Student: How does a nanobody grip a site where broad aromatic rings lie among acidic and basic side chains? It has to cover the rings without leaving buried charges unpaired. The target is the WD repeat-containing protein DWA2 from Arabidopsis thaliana.

Target: MQGGSSGIGYGLKYQARCISDVKADRDHTSFLTGTLSLKEENEVHLLRLSSGGSELLCEGLFSHPNEIWDLASSPFDQRIFSTVFSTGDSYGAAIWQIPEPYGQSNSSTLECVASLDAHVGKINCVLWCPSGNSDKLISMDEQNLVFWSLDSSKKSAEVLSKESAGMRHSLSGGAWNPHDVNSVAATSESSIQFWDLRTMKKNNSIERAHVRNVDYNLKREHILVSADDESGIHLWDLRKTKFPVQELPGHTHWTWAVRCNPEYEELILSVGTDSAVNLWFASASSEHKTSESPVEASRQRVNPLLNSYTDYEDSVYGLAWSSREPWIFASLSYDGRVVIESVKPFLPRR

Starting nanobody: QLQLVESGGGLVQAGGSLRLSCTASGRTYAMGWFRQGPGKEREFVASISGSGGSTYYADSVKGRFTISRDNAKNTLYLQMNSLKSEDTAVYYCAAEGWRYGLDSWGKGTRVTVSS

Computed backbone of the complex, before any changes:
Amino acid sequence: MQGGSSGIGYGLKYQARCISDVKADRDHTSFLTGTLSLKEENEVHLLRLSSGGSELLCEGLFSHPNEIWDLASSPFDQRIFSTVFSTGDSYGAAIWQIPEPYGQSNSSTLECVASLDAHVGKINCVLWCPSGNSDKLISMDEQNLVFWSLDSSKKSAEVLSKESAGMRHSLSGGAWNPHDVNSVAATSESSIQFWDLRTMKKNNSIERAHVRNVDYNLKREHILVSADDESGIHLWDLRKTKFPVQELPGHTHWTWAVRCNPEYEELILSVGTDSAVNLWFASASSEHKTSESPVEASRQRVNPLLNSYTDYEDSVYGLAWSSREPWIFASLSYDGRVVIESVKPFLPRR
Amino acid sequence: QLQLVESGGGLVQAGGSLRLSCTASGRTYAMGWFRQGPGKEREFVASISGSGGSTYYADSVKGRFTISRDNAKNTLYLQMNSLKSEDTAVYYCAAEGWRYGLDSWGKGTRVTVSS
Repeated sequence: MQGGSSGIGYGLKYQARCISDVKADRDHTSFLTGTLSLKEENEVHLLRLSSGGSELLCEGLFSHPNEIWDLASSPFDQRIFSTVFSTGDSYGAAIWQIPEPYGQSNSSTLECVASLDAHVGKINCVLWCPSGNSDKLISMDEQNLVFWSLDSSKKSAEVLSKESAGMRHSLSGGAWNPHDVNSVAATSESSIQFWDLRTMKKNNSIERAHVRNVDYNLKREHILVSADDESGIHLWDLRKTKFPVQELPGHTHWTWAVRCNPEYEELILSVGTDSAVNLWFASASSEHKTSESPVEASRQRVNPLLNSYTDYEDSVYGLAWSSREPWIFASLSYDGRVVIESVKPFLPRR
Repeated sequence: QLQLVESGGGLVQAGGSLRLSCTASGRTYAMGWFRQGPGKEREFVASISGSGGSTYYADSVKGRFTISRDNAKNTLYLQMNSLKSEDTAVYYCAAEGWRYGLDSWGKGTRVTVSS
């Protein structure tokens, strides 16, 4: 077997499910990750890629009292992040602040900036508004979306709006549209729902069972990628949602997450419970939906898989591109192994 | 919607063995065994990753209990050896389904260890 790429590794001591790019860190390529220990207290790690790119350094180690199921760094403040957590009997979400000084092997206690306590049941995700200097957040439980305004200096989060998704939709997650801050995609058992935050109403949906993850393309404003348990990965043109514009095979078990590259619009990563990370080249575009001759159609069916990273011992759940170095990604497997890889060999010509 | 059905509980003498099974109605990721003795809070016993590659045990059962899974049959096992009276409890299977979190639980199977 070919000696594969030897990614840069970092080991969490416990099980883990979530990792986030610290997009607001302009000085270093950094990630936040947290543990999901079922028997121990949990931890948040702030990780920095060394300047030579040869190792991943822990620049902060913080206690977290609960199992961390989701974690998201604020796109506007490198010290601010959210967690979604469980104690087995209750569910919660909170906003945390990393104490000063940031990034100097800090091990001080995290400060809780706000609890997102407008939910009754299991909270599935927290989404940060992706543009501007807005402190706007969405949190979702199985039945409700809650829209928040965060004031970190006053340590408060206020509900701006709360709306039910309906009894039959059991929300599971979503993504905030980077091209329209008033639009959020929410995933559910039966559909992908598109919400208008000005009205708090659903204004469109794509019927699709067990959609696990969605992500918006940062360069192609109408393109959304989805992963579901039954049929893999689909690309959607949101102007014409009757059929996907492209299908990708995904994984040999559940495709857990998909992420569009922030700079290279054709690059998509996926991770799965088959212990793999797959790098895809997705060239399809809704602008190219024309009738083609049978010869051209048959000639256009190229294998979109650029690379498969398989040196994992457990399911891969966490996935984040670096916004600062968009050819770098971090992956996280359940056994707590973080791996940094470069996709430079696969970059499209500019 | 994910349903979990435990089996294999019963009465056993101290020092004996039992094997518990849990069959899931669909795909699962992480699974585990928990137990609740009379008048006690539910406690963690063991867990296993979705692939089966990683296993974790409570200190009180380490070395005596073995968790395993057969993903082709959607079945989780707990081999319990060298049983003690302290192991008397209702044993629950728990699983992570398509939604994250351990939000699917079986009804439990009773294990009674007599001295």

Tutor: Every structure and every verdict on binding here is computed, not measured. Numbering runs sequentially along each chain, with no antibody scheme.

Student: The first trial changes the binder from R to S at position 99 and G to D at position 101. Does it stick better?

Tutor: The starting design has no reliable placement on the target, so neither old residue has assignable contacts. No, predicted binding stays just as poor. The variant finds no clear seat either, and the start remains the working design.

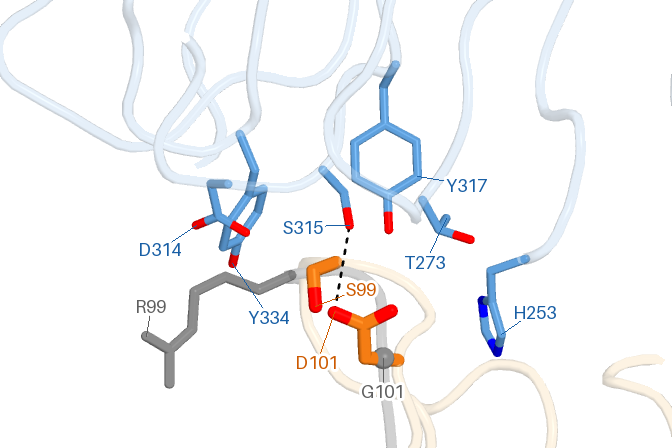
R to S at position 99 and G to D at position 101 near target H253, D314 and Y334, with the old binder laid onto the new pose, old side chains gray, new ones orange and target residues blue. Only one of the repeated predictions is pictured each time, with dashes for its possible hydrogen bonds; the text follows the consensus of the predictions, so the two can differ.

Student: With T to I at position 28, A to D at position 30 and R to S at position 99, which way would binding move?

Tutor: Again there are no old contacts to consult. Probably nowhere: the prediction is equally poor and the placement still uncertain.

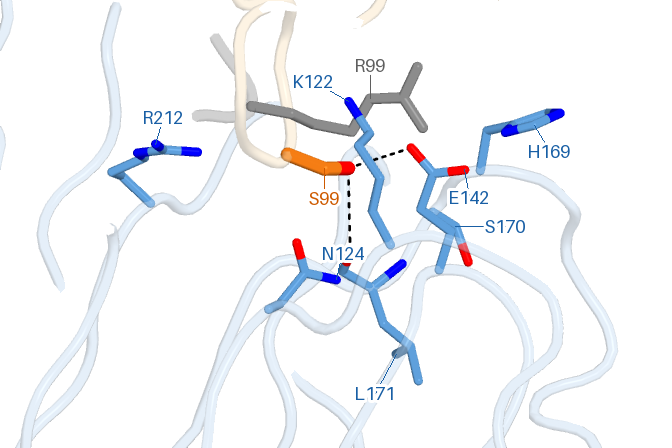
R to S at position 99, with target K122, E142 and R212.

Student: How do S to T at position 49, G to A at position 50 and R to S at position 99 alter the interaction?

Tutor: These residues also lack defined partners. The modelled interaction is unaltered, with no trustworthy contacts to interpret.

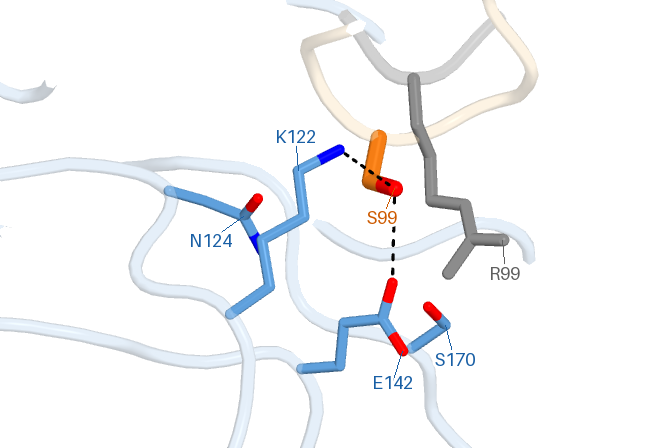
R to S at position 99, with target K122, N124 and E142.

Student: What about the affinity with A to E at position 30 and R to S at position 99?

Tutor: From the same unplaced start, predicted affinity increases greatly, and this becomes the working design. Binder E30 forms a salt bridge with target R17 and rests against Y334, while S99 grazes target K122, N124 and E142. Glutamate may reach where aspartate cannot, and removing arginine may ease repulsion from K122, but neither mutation is tested alone.

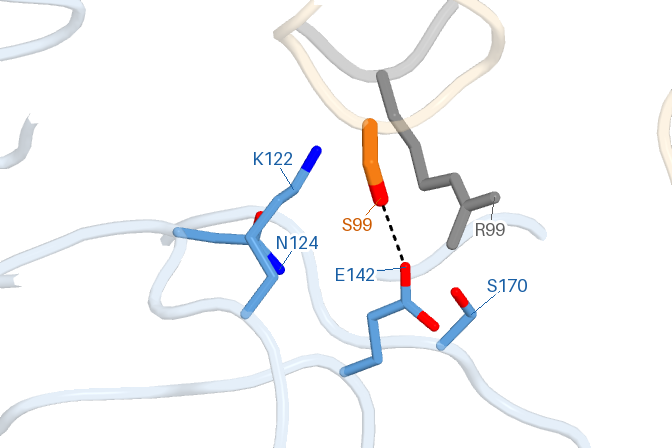
R to S at position 99, with target K122, N124, E142 and S170.

Student: Does S to N at position 49 make it stick better?

Tutor: Binder S49 hydrogen-bonds to target D314 and leans on Y334. No, predicted binding stays roughly level, so the mutation is dropped. N49 bonds to target D314 and S315 but leaves Y334. Elsewhere, binder F34 meets target L38 and E30 loses its salt bridge, so gains and losses may cancel.

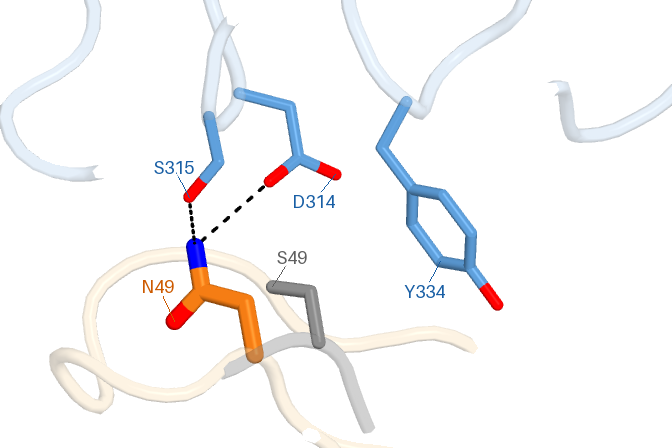
S to N at position 49, with target D314, S315 and Y334.

Student: Suppose S to N at position 49 comes with S to T at position 51. Where does binding go?

Tutor: S49 has those same partners, and S51 only brushes target T273, D314 and S315. Upward, the prediction says, and both mutations join the working design. N49 bonds to D314, and T51 lies against target H253. Since N49 alone is neutral, threonine's extra methyl probably helps in this setting. The gain comes despite E30 again losing its salt bridge.

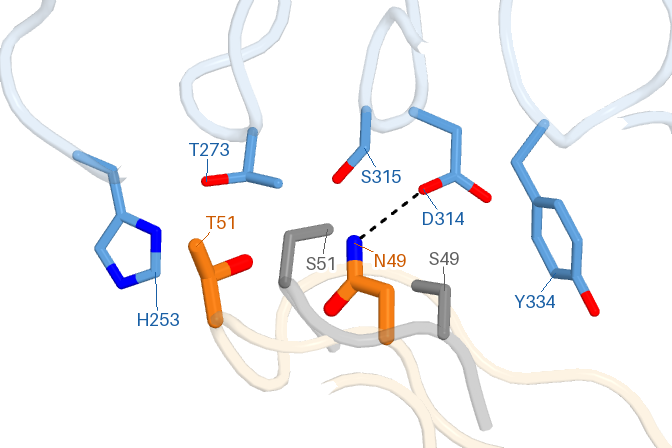
S to T at position 51 and S to N at position 49, with target H253, T273 and D314.

Student: How do N to S at position 49, T to S at position 51 and L to Y at position 102 alter the interaction?

Tutor: N49 holds target D314, T51 touches H253, and the backbone of binder L102 bonds to target Y91. The predicted interaction is greatly diminished, and the binder loses its defined placement. The two reversions merely restore an earlier design that docks, which implicates Y102. Its ring may be too bulky there.

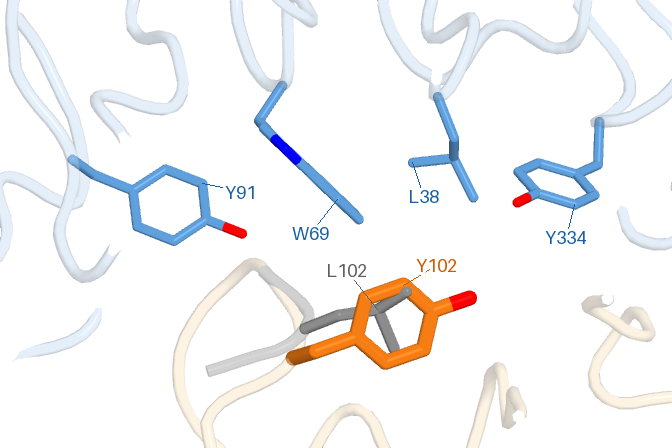
L to Y at position 102, with target L38, W69 and Y91.

Student: Take those same two reversions with Y to F at position 100. What happens to affinity?

Tutor: Binder Y100 sits against target W69 and N124, bonds to the N124 backbone, and uses its own backbone to bond to K122. There is no discernible predicted effect, so the working design stands. F100 keeps the K122 bond and spreads across target W69, V84, Y91, K122 and N124, while the serines resume their earlier contacts. That broader packing may offset the reversions.

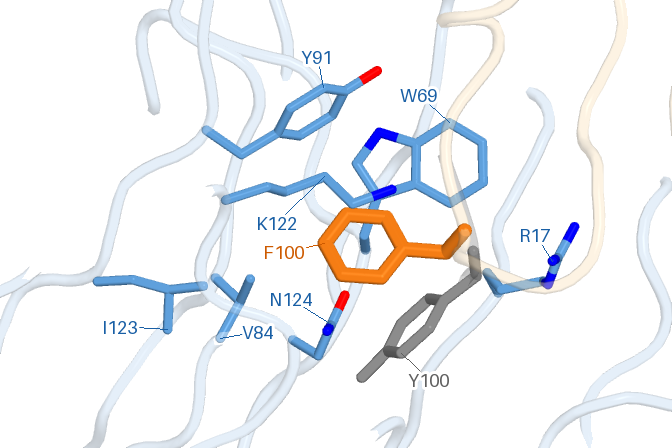
Y to F at position 100, with target W69, V84, Y91 and N124.

Student: Do the two reversions plus S to T at position 54 improve binding?

Tutor: Binder S54 bonds to the backbone of target E313 and touches D314. No, predicted binding is worse. S49, S51 and T54 all bond to D314, but the E313 bond disappears, binder Y56 loses its bond to D314, and binder R27 loses its salt bridge to target E230. The reversions could explain the decline without any harm from T54.

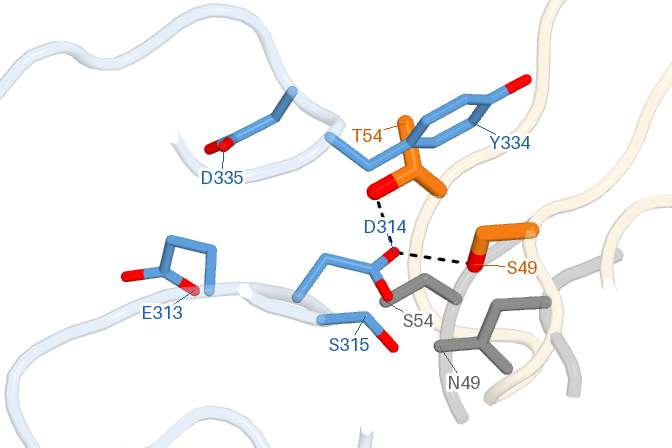
S to T at position 54 and N to S at position 49, with target E313, D314 and Y334.

Student: Which way would binding move with N to T at position 49 and T to S at position 51?

Tutor: The old pair contacts target D314 and H253. Slightly downward, by the prediction. T49 rests on target Y334 without bonding to D314, while S51 still reaches H253. The missing bond or the missing methyl at 51 could be responsible.

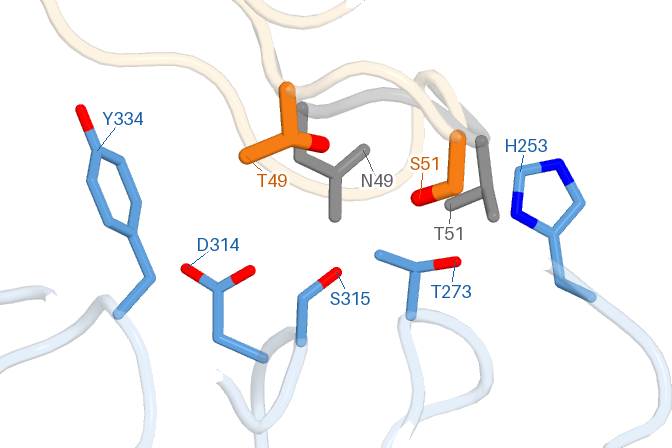
T to S at position 51 and N to T at position 49, with target H253, D314 and Y334.

Student: How do G to P at position 50 and S to Y at position 104 alter the interaction?

Tutor: Binder G50 skims target H253 and W254, and S104 has no lasting partner. The modelled interaction is enhanced, and both mutations are carried forward. P50 settles against W254, Y104 makes no stable target contact, and binder Y100 and D103 gain contacts with target Y91. Proline plausibly offers the indole a nonpolar surface and stiffens the loop, though an indirect contribution from Y104 cannot be excluded.

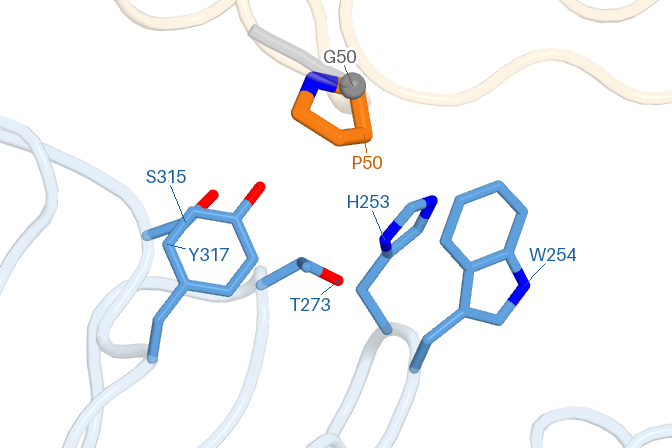
G to P at position 50, with target H253, W254 and Y317.

Student: What do T to S at position 51 and A to T at position 95 do to affinity?

Tutor: T51 touches target H253, while A95 has no consistent target contact. Predicted affinity decreases. S51 keeps H253 and bonds to the backbone of target T273, and T95 gains no partner, but both new Y91 contacts vanish. A branched residue at 95 might shift the following loop, although the mutated residues' own contacts do not explain the drop.

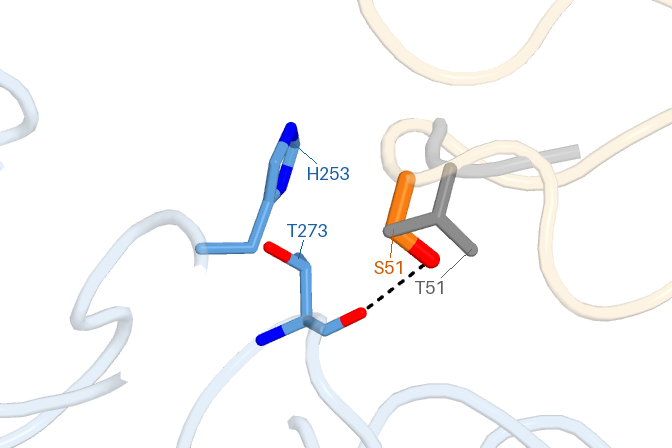
T to S at position 51, with target H253 and T273.

Student: Does Y to N at position 100 make it stick better?

Tutor: Y100 now covers target W69, V84, Y91 and N124, with hydrogen bonds to K122 and I123. No, predicted binding stays about where it is, and Y100 is retained. N100 still touches W69, and its backbone bonds to Y91 and K122. Binder G101 adds a backbone bond to Y91, so main-chain bonding may compensate for the missing ring.

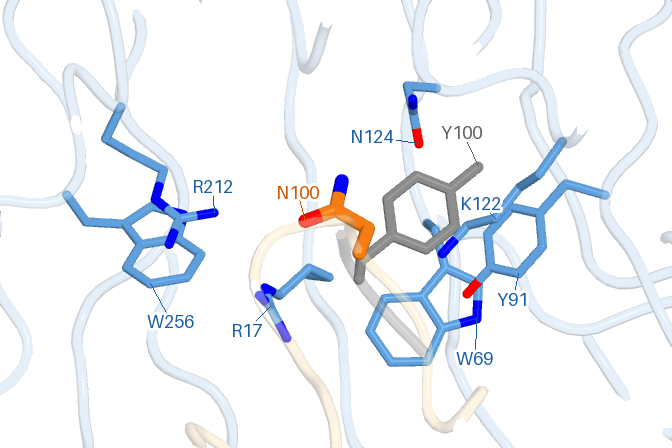
Y to N at position 100, with target W69, Y91 and K122.

Student: Where would binding go with T to S at position 51 and S to N at position 54?

Tutor: T51 meets target H253, and S54 meets E313 and D314. Probably nowhere; the prediction is flat, and neither is kept. Those contacts persist, with added bonds from S51 to the target T273 backbone and from N54 to target S275. Binder N49 trades target D314 for S315, and Y56 and Y100 lose some packing, perhaps balancing the gains.

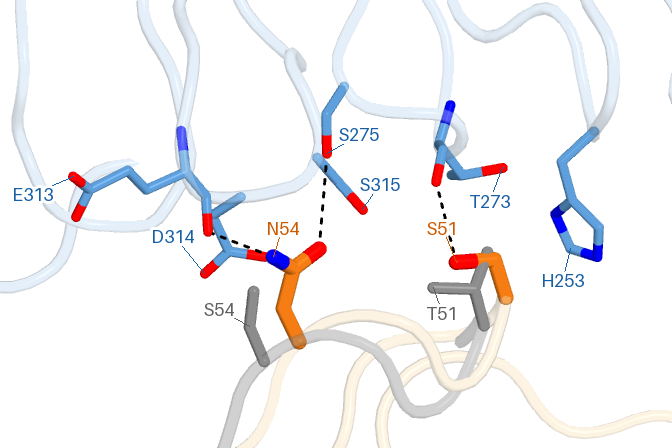
S to N at position 54 and T to S at position 51, with target H253, S275 and E313.

Student: Which design comes out best overall?

Tutor: The one carrying E30, N49, P50, T51, S99 and Y104. It is predicted to bind far better than the start, with moderate confidence in its interface.

Final nanobody: QLQLVESGGGLVQAGGSLRLSCTASGRTYEMGWFRQGPGKEREFVASINPTGGSTYYADSVKGRFTISRDNAKNTLYLQMNSLKSEDTAVYYCAAEGWSYGLDYWGKGTRVTVSS

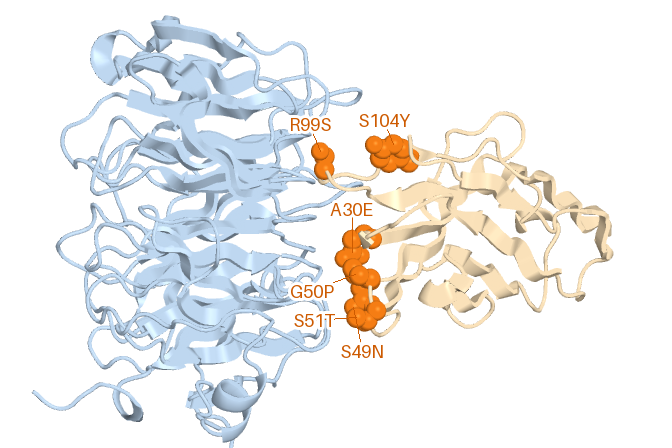
The whole final complex, with the target pale blue, the binder pale orange and side chains that differ from the start as orange spheres.

Student: So what does this target want from a binder?

Tutor: The predictions favor rings against its aromatic surfaces: binder Y29 on target W254 and W256, and P50 on W254. Binder W98 fills a broad patch including target H210, V211 and R212. Charges pair up too, binder R27 with target D229 and E230, E96 with R17, and D103 with K122. Of these positions, only 50 is varied.

They also favor glutamate at 30 beside target Y317 and Y334 together with a small serine at 99 bonding to E142, threonine at 51 against H253, and hydrogen-bond donors at 49, 54 and 56 around E313 and D314. Position 100 accepts tyrosine, phenylalanine or asparagine, each keeping a backbone bond to target K122. The predictions argue against tyrosine at 102 and, less certainly, threonine at 95, and they do not reliably reward extra hydrogen bonds that come at the cost of contacts elsewhere.